Q: What surface of the target does the binder cover?

A: A largely helical patch on a small CPxCG-related zinc finger protein from Pseudobacteriovorax antillogorgiicola, with alanines and valines in the middle and polar residues around them. All structures and binding effects here are computed and would need testing in the laboratory.

Q: The target sequence is: MTCPRCQMDGKLKKRPFGEQAIAALVVWGELDQRLVDQPICEDCYEELRETLIERESEIPNAAQTVGQAS

The starting 76-residue minibinder is: SMSAKEKLKAVLERKVSKFGSELQEKKDILIDTIDELPEFVAELLLRRAEREDSEEGINKVLDAVKMLYLVMKRRR

Folding the sequences together gives this model.
């Protein structure tokens, strides 16, 4: 299966992010709004998760957001 | 003691005023949409808008207002 975010072939899984994580990733330009709730590969998921952790201080209610994304 | 939504509107009004009519029209279409966003979304947008000084950067913030409105509406 081809990942819609990185265009690499691999296993895709739908890994829902919480509302705050989605908002942060879209505001930061890390996630296209059309890909919200779409299956992505493990590497893309981990990249987004790492970005959320790295920029945790910029997210209102960050502890809840990171917990939901992991 | 302005809310994040009020601050975001003020920042966008001020920064858009430096650019042409197309961006001002886009802002006018989207400015009231900010009221429909959750407060935490407005806080995220405000932090980004404060850092943006270019026409392209402000255009992307306005795009993000629309995109997040559609995402949040779809998920309700």
């Amino acid at each position: 299966m081809t990942c819609p975010r990185c265009q690499m072939d691999g296993k895709l899984k739908k890994r829902p992010f919480g509302e705050q994580a989605i908002a942060a990733l879209v505001v930061w330009g890390e996630l296209d709004q059309r890909l919200v709730d779409q299956p992505i590969c493990e590497d893309c998921y981990e990249e987004l998760r790492e970005t959320l952790i790295e920029r945790e201080s910029e997210i209102p209610n960050a502890a809840q957001t990171v917990g939901q994304a992991s | 003691s302005m809310s994040a939504k009020e601050k975001l509107k003020a920042v966008l009004e001020r920064k858009v005023s430096k650019f042409g009519s197309e961006l001002q029209e886009k802002k006018d279409i989207l400015i009231d949409t900010i009221d429909e966003l959750p407060e935490f979304v407005a806080e995220l947008l405000l932090r980004r808008a404060e850092r943006e000084d270019s026409e392209e950067g402000i255009n992307k913030v306005l795009d993000a207002v629309k995109m997040l409105y559609l995402v949040m509406k779809r998920r309700r």

Its third and fourth helices face that patch. The first step mutates binder Leu44 to Asp, Arg48 to Met and Val71 to Ile. What do the originals touch?

A: Leu44 rests on target Ala23, Ala24, Val27 and Pro60, Arg48 hydrogen-bonds to the target's Val27 backbone, and Val71 meets target Gln33 and Val36. Predicted affinity is far lower, with no reliable binding pose. Burying aspartate's charge among nonpolar residues is a likely cause.

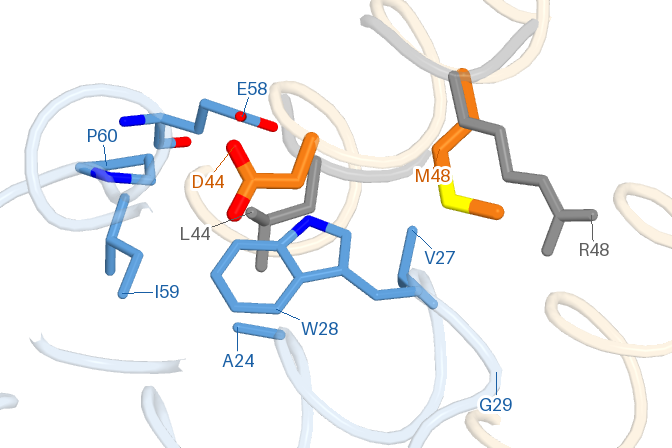
Leu44 to Asp and Arg48 to Met, overlaid on the starting pose near target Ala24, Val27 and Pro60, with old side chains gray, new ones orange and target residues blue. In every panel, a dashed line is a polar contact in that particular model; the text goes by what most predictions agree on, which may be fewer bonds.

Q: What about Val41 to Ile, Leu44 to Met and Leu68 to Tyr?

A: Val41 grazes target Ala23, Leu44 covers the nonpolar center, and Leu68 lies against target Ala23 and Val26. The variant ranks far worse and cannot be placed with confidence. The longer or bulkier side chains may crowd the center.

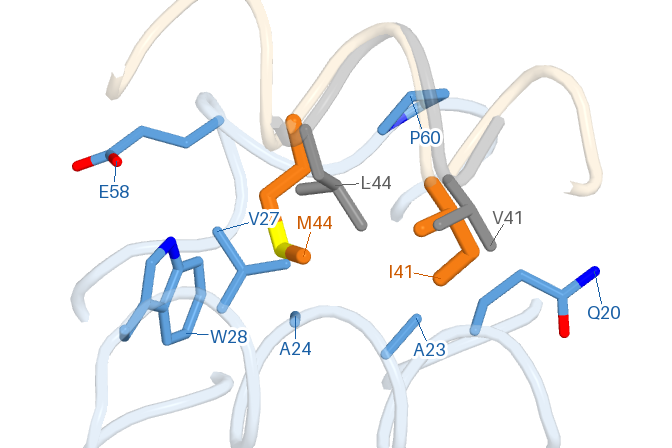
Leu44 to Met and Val41 to Ile, overlaid on the starting pose near target Ala23, Ala24 and Val27.

Q: And Glu43 to Val with Arg75 to Lys?

A: Glu43 touches target Pro60, while Arg75 contacts target Ile22 and forms a salt bridge with target Asp37. The pair is predicted to be deleterious. Val43 still meets the proline and Lys75 keeps the bridge, but the Ile22 contact and a backbone hydrogen bond from binder Arg74 disappear, perhaps weakening that edge.

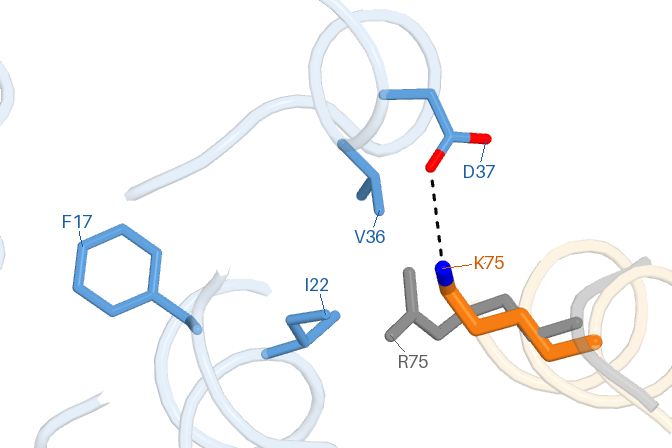
Arg75 to Lys beside target Ile22 and Asp37.

Q: How do Leu44 to Arg and Leu68 to Met fare?

A: Both leucines sit on target Ala23 and neighboring valines. Replacing them is expected to reduce affinity sharply. No dependable pose emerges, plausibly because arginine's charge finds no partner on that nonpolar surface.

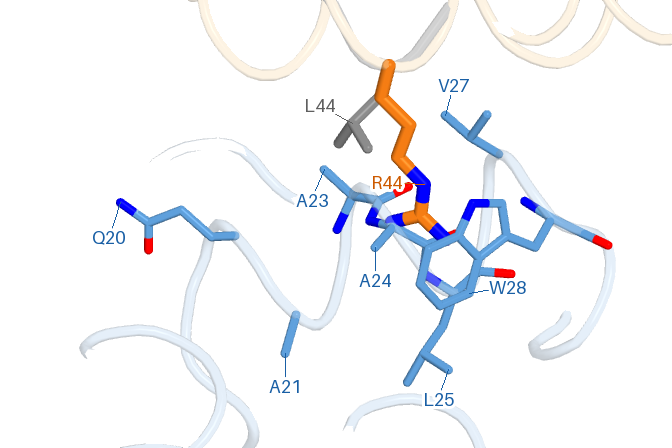
Leu44 to Arg, overlaid on the starting pose near target Ala23, Ala24 and Val27.

Q: What happens with Arg47 to Met and Met67 to Gln?

A: Arg47 hydrogen-bonds to the backbone of target Ser57 and Glu58, and Met67 touches target Gln33. Predicted affinity is far higher, making this the working design, on which further mutations build. Met47 lies against Glu58, while Gln67 adds contact with target Val26 and a hydrogen bond to the Gln33 backbone. Its amide may suit this polar edge, though the two mutations share the credit.

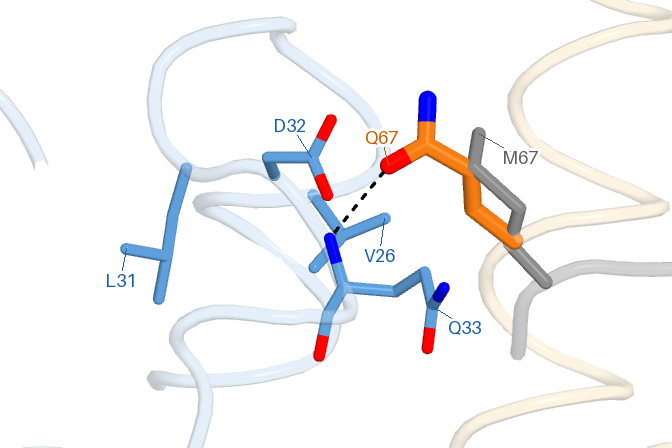
Met67 to Gln beside target Val26 and Gln33.

Q: What of Leu68 to Val, Leu70 to Val and Val71 to Glu?

A: Leu68 now touches target Ala23, Val26 and Val27, Leu70 meets target Gln33, and Val71 meets Gln33 and target Val36. This combination ranks worse. Val68 misses Val26, Glu71 brings charge against target Ile22 and Val36, and binder Leu44 slips off Ala23 and target Pro60. The nonpolar packing probably suffers.

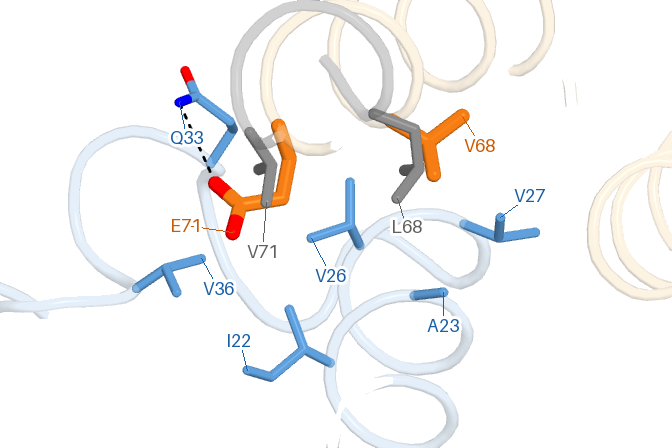
Leu68 to Val and Val71 to Glu near target Ile22, Val26 and Val36.

Q: Suppose Lys7 goes to Glu, Glu43 to Ile and Leu70 to Glu?

A: Lys7 has no lasting target contact, Glu43 only brushes target Pro60, and Leu70 rests on target Gln33. The set is predicted to be advantageous, and all three enter the working design. Glu7 stays clear and Glu70 hardly reaches Gln33, but Ile43 settles onto Pro60. That nonpolar pairing may help, although valine there brought no gain alongside Lys75.

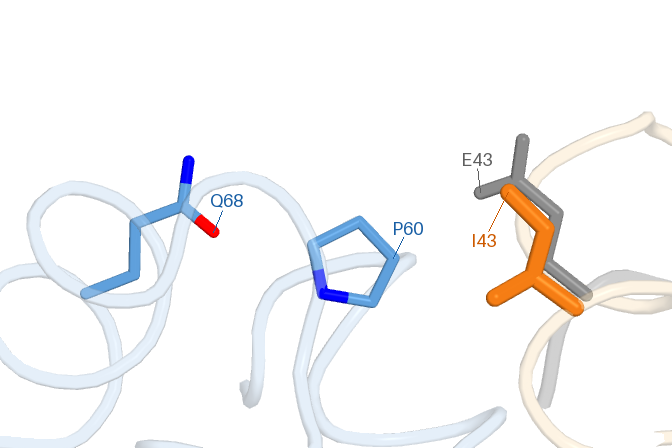
Glu43 to Ile beside target Pro60.

Q: And Arg74 to Glu with Arg75 to Asp?

A: Arg74 hydrogen-bonds to the side chain and backbone of target Gln33, and Arg75 pairs with target Asp37. The charge reversal is predicted to be severely damaging. Glu74 loses steady contact and Asp75 sits near target Glu19, so repulsion probably replaces attraction.

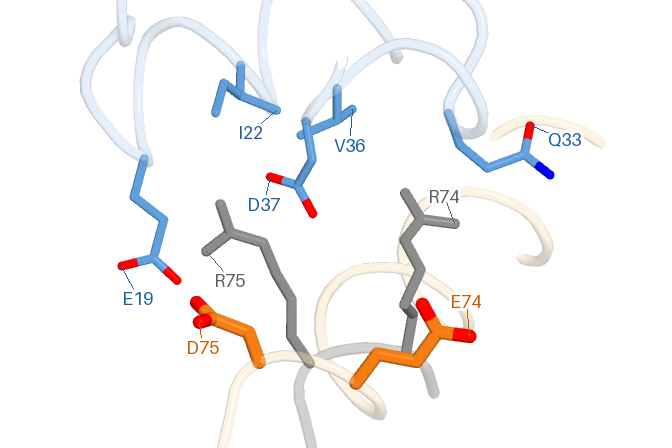
Arg74 to Glu and Arg75 to Asp near target Glu19, Gln33 and Asp37.

Q: What comes of Val41 to Ala and Met72 to Phe?

A: Val41 skims target Ala23, and Met72 no longer has a steady partner. The pair is expected to enhance affinity, and both join the working design. Ala41 remains marginal, whereas Phe72 lies against target Glu19 and Ala23, suggesting that its ring covers otherwise unused surface.

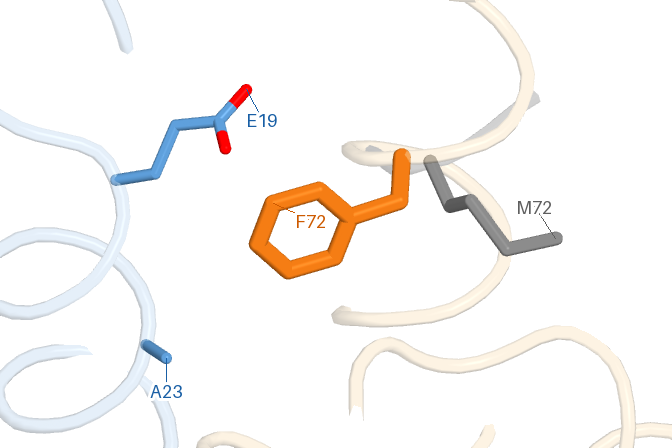
Met72 to Phe beside target Glu19 and Ala23.

Q: How about Leu68 to Arg and Arg74 to His?

A: Leu68 covers target Ala23 and Val26, and Arg74 holds target Gln33. Predicted affinity is much lower, and the pose becomes uncertain. Arginine likely buries a charge, while histidine may be too short for the old hydrogen bonds.

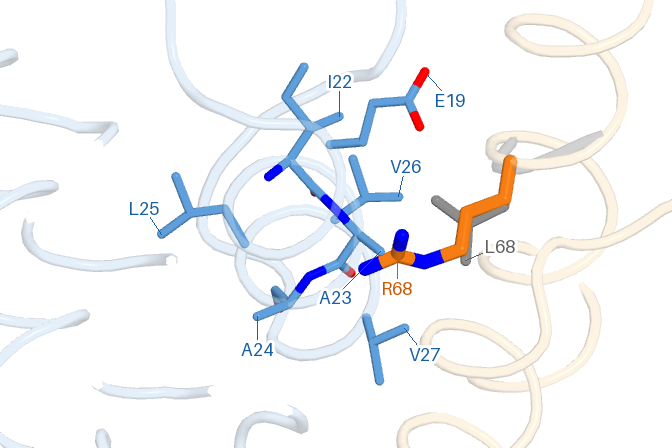
Leu68 to Arg, overlaid on the working design's pose near target Ala23 and Val26.

Q: And Leu45 to Met, Arg51 to Gly and Ala64 to Gly?

A: Leu45 touches target Val27, Arg51 pairs with target Glu58 despite nearby target Arg55, and Ala64 grazes target Val26 and Val27. Together the mutations rank worse. Met45 keeps its contact, but the salt bridge goes and binder Phe40 leaves target Ala23 and Pro60. The flexible glycines may loosen both helices.

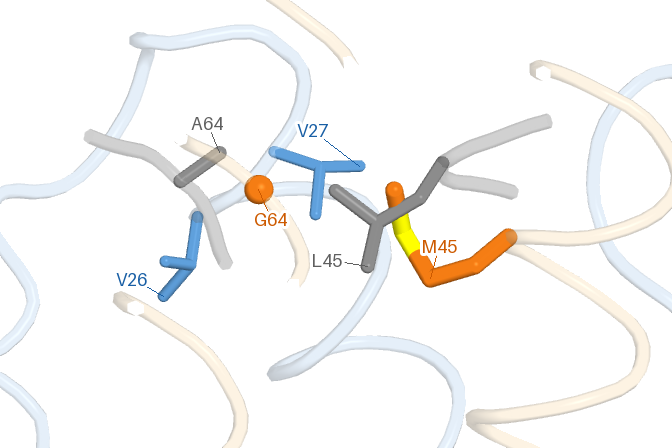
Leu45 to Met and Ala64 to Gly near target Val26 and Val27.

Q: What do Phe40 to Ile and Arg75 to Lys do?

A: Phe40 spans target Glu19, Gln20, Ala23 and Pro60, and Arg75 bridges to target Asp37. These mutations are expected to reduce affinity. Ile40 reaches only Gln20 and Pro60, and this time Lys75 loses the bridge; either loss could matter.

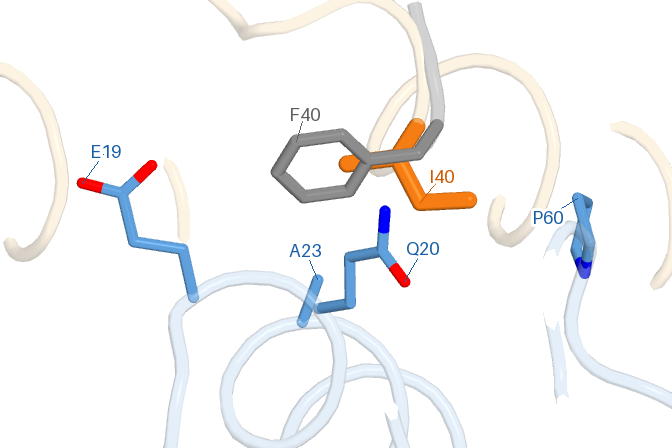
Phe40 to Ile near target Glu19, Gln20, Ala23 and Pro60.

Q: What about Leu44 to Tyr, Gln67 to Asp and Leu68 to Ile?

A: The leucines cover the center around target Ala23, and Gln67 bonds to the target's Gln33 backbone. The result is predicted to be deleterious. Tyr44 and Ile68 actually touch more target residues, but Asp67 loses the hydrogen bond and binder Phe40 leaves target Pro60. Tyrosine's bulk may displace its neighbor.

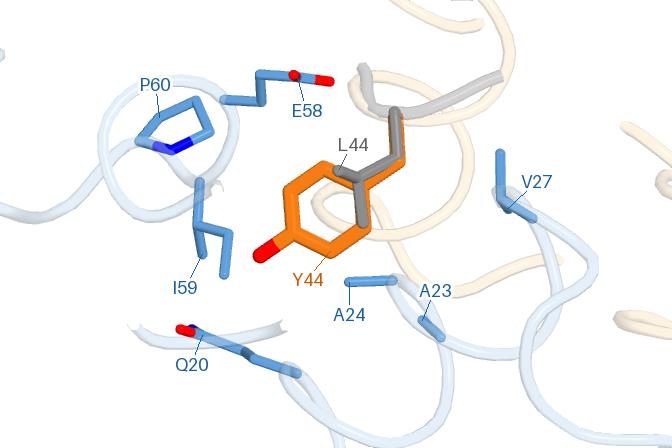
Leu44 to Tyr among target Gln20, Ala23, Val27, Ile59 and Pro60.

Q: And Met47 to Ile with Phe72 to Ile?

A: Met47 leans on target Glu58, and Phe72 on target Glu19 and Ala23. Predicted affinity is lower. Ile47 scarcely meets Glu58 and Ile72 has no steady partner, so isoleucine seems to lack the reach.

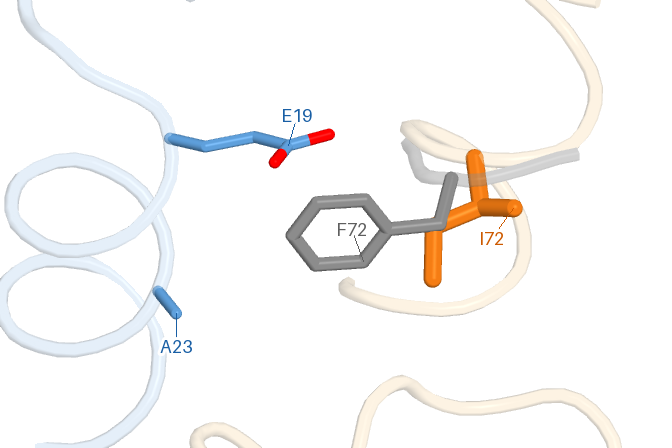
Phe72 to Ile near target Glu19 and Ala23.

Q: How does Phe40 to Met with Glu70 to Asp turn out?

A: Phe40 stretches from target Glu19 to Pro60, while Glu70 just brushes target Gln33. The variant ranks worse. Asp70 remains peripheral, but Met40, like isoleucine before it, misses target Glu19 and Ala23, which points to the value of a broad ring.

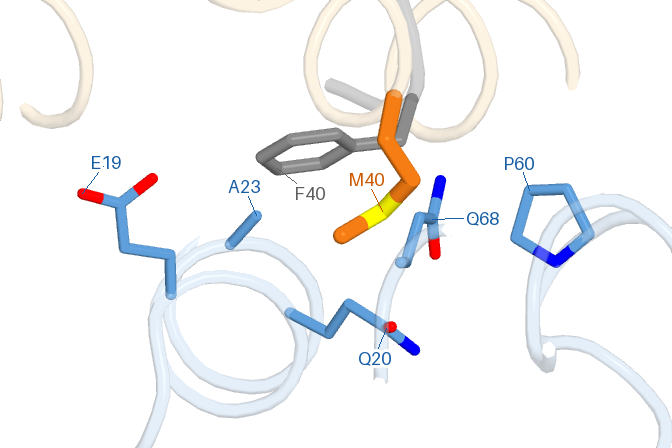
Phe40 to Met near target Glu19, Gln20, Ala23 and Pro60.

Q: What of Arg51 to Asn and Gln67 to Ser?

A: Arg51 lies between target Glu58 and Arg55, and Gln67 contacts target Val26 and Gln33. The pair is predicted to be neutral, so the working design stands. Asn51 gives up both attraction and repulsion, which may cancel. Ser67 still touches Gln33 without the hydrogen bond, so that bond appears dispensable.

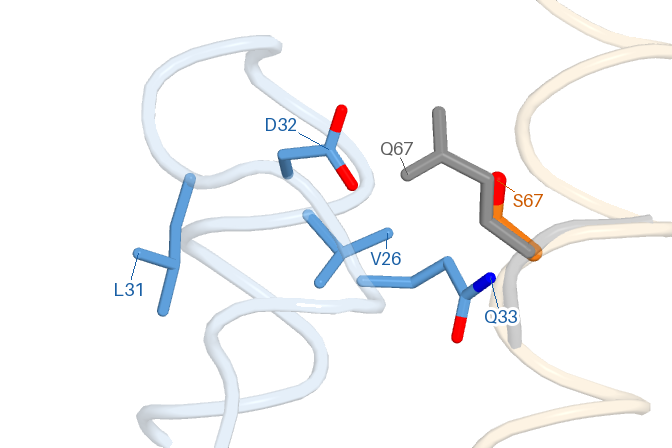
Gln67 to Ser near target Val26 and Gln33.

Q: And Met47 to Arg with Val71 to Ile?

A: Met47 touches target Glu58, and Val71 target Gln33. Predicted affinity is about the same, and neither is kept. Arg47 bonds to the Glu58 backbone, while Ile71 adds target Ile22 and Val36. Either that packing offsets a loss, or Met47 contributed little to the earlier gain.

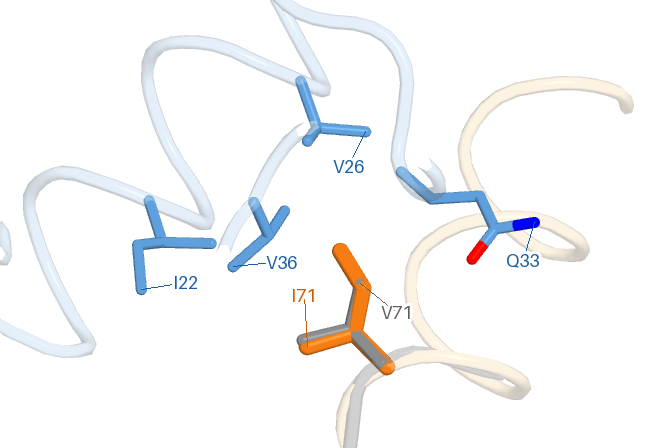
Val71 to Ile near target Ile22, Gln33 and Val36.

Q: What about Leu44 to Val and Ala64 to Arg?

A: Leu44 covers target Ala23, Ala24, Val27 and Pro60, and Ala64 skims target Val26 and Val27. The pair is predicted to be tolerated, without displacing the working design. Val44 loses Ala23, and binder Gln67 and Arg74 each lose a hydrogen bond. Arg64 bonds to the backbones of both target valines, possibly compensating.

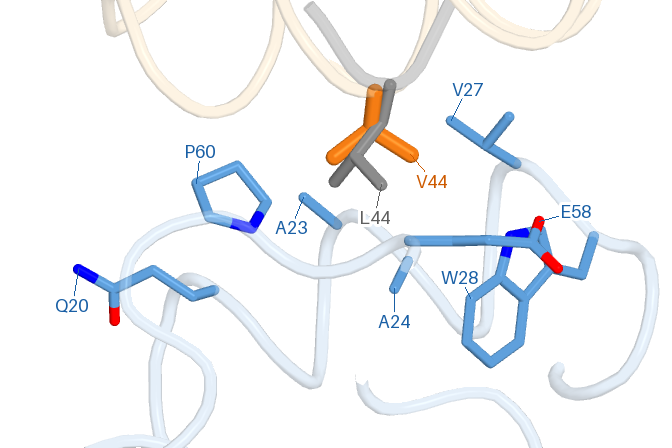
Leu44 to Val near target Ala23, Ala24, Val27 and Pro60.

Q: Which design ranks best overall?

A: The one carrying Lys7 to Glu, Val41 to Ala, Glu43 to Ile, Arg47 to Met, Met67 to Gln, Leu70 to Glu and Met72 to Phe. It ranks far better than the start, with a confidently modelled interface.

Its sequence is: SMSAKEELKAVLERKVSKFGSELQEKKDILIDTIDELPEFAAILLLMRAEREDSEEGINKVLDAVKQLYEVFKRRR

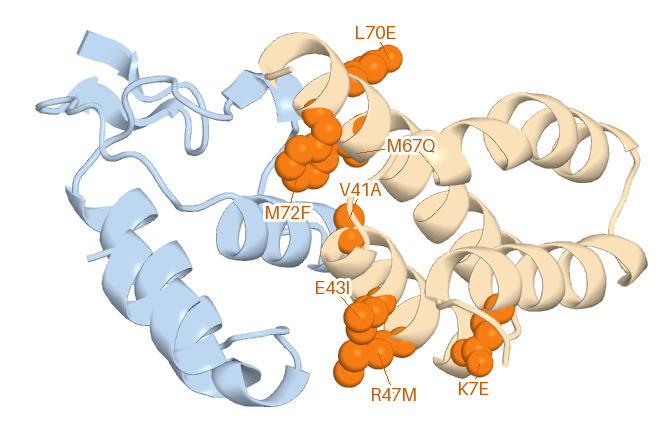
The final complex, with the target pale blue, the binder pale orange and side chains that differ from the start as orange spheres.

Q: What does this target want from a binder?

A: The predictions favor compact nonpolar side chains over target Ala23, Val26 and Val27, particularly leucines at binder positions 44 and 68. Around them, they favor phenylalanines at 40 and 72 against target Glu19 and Ala23, and isoleucine at 43 on target Pro60. At the polar edge, they favor an uncharged polar residue at 67 and arginines at 74 and 75, facing target Gln33 and Asp37. Binder positions 47 and 51 look more forgiving.

Since mutations always came in groups, these preferences are inferences. The predictions argue against charge or extra bulk at 44 and 68, smaller replacements for the rings, glycines in the contacting helices, and acids at 74 and 75.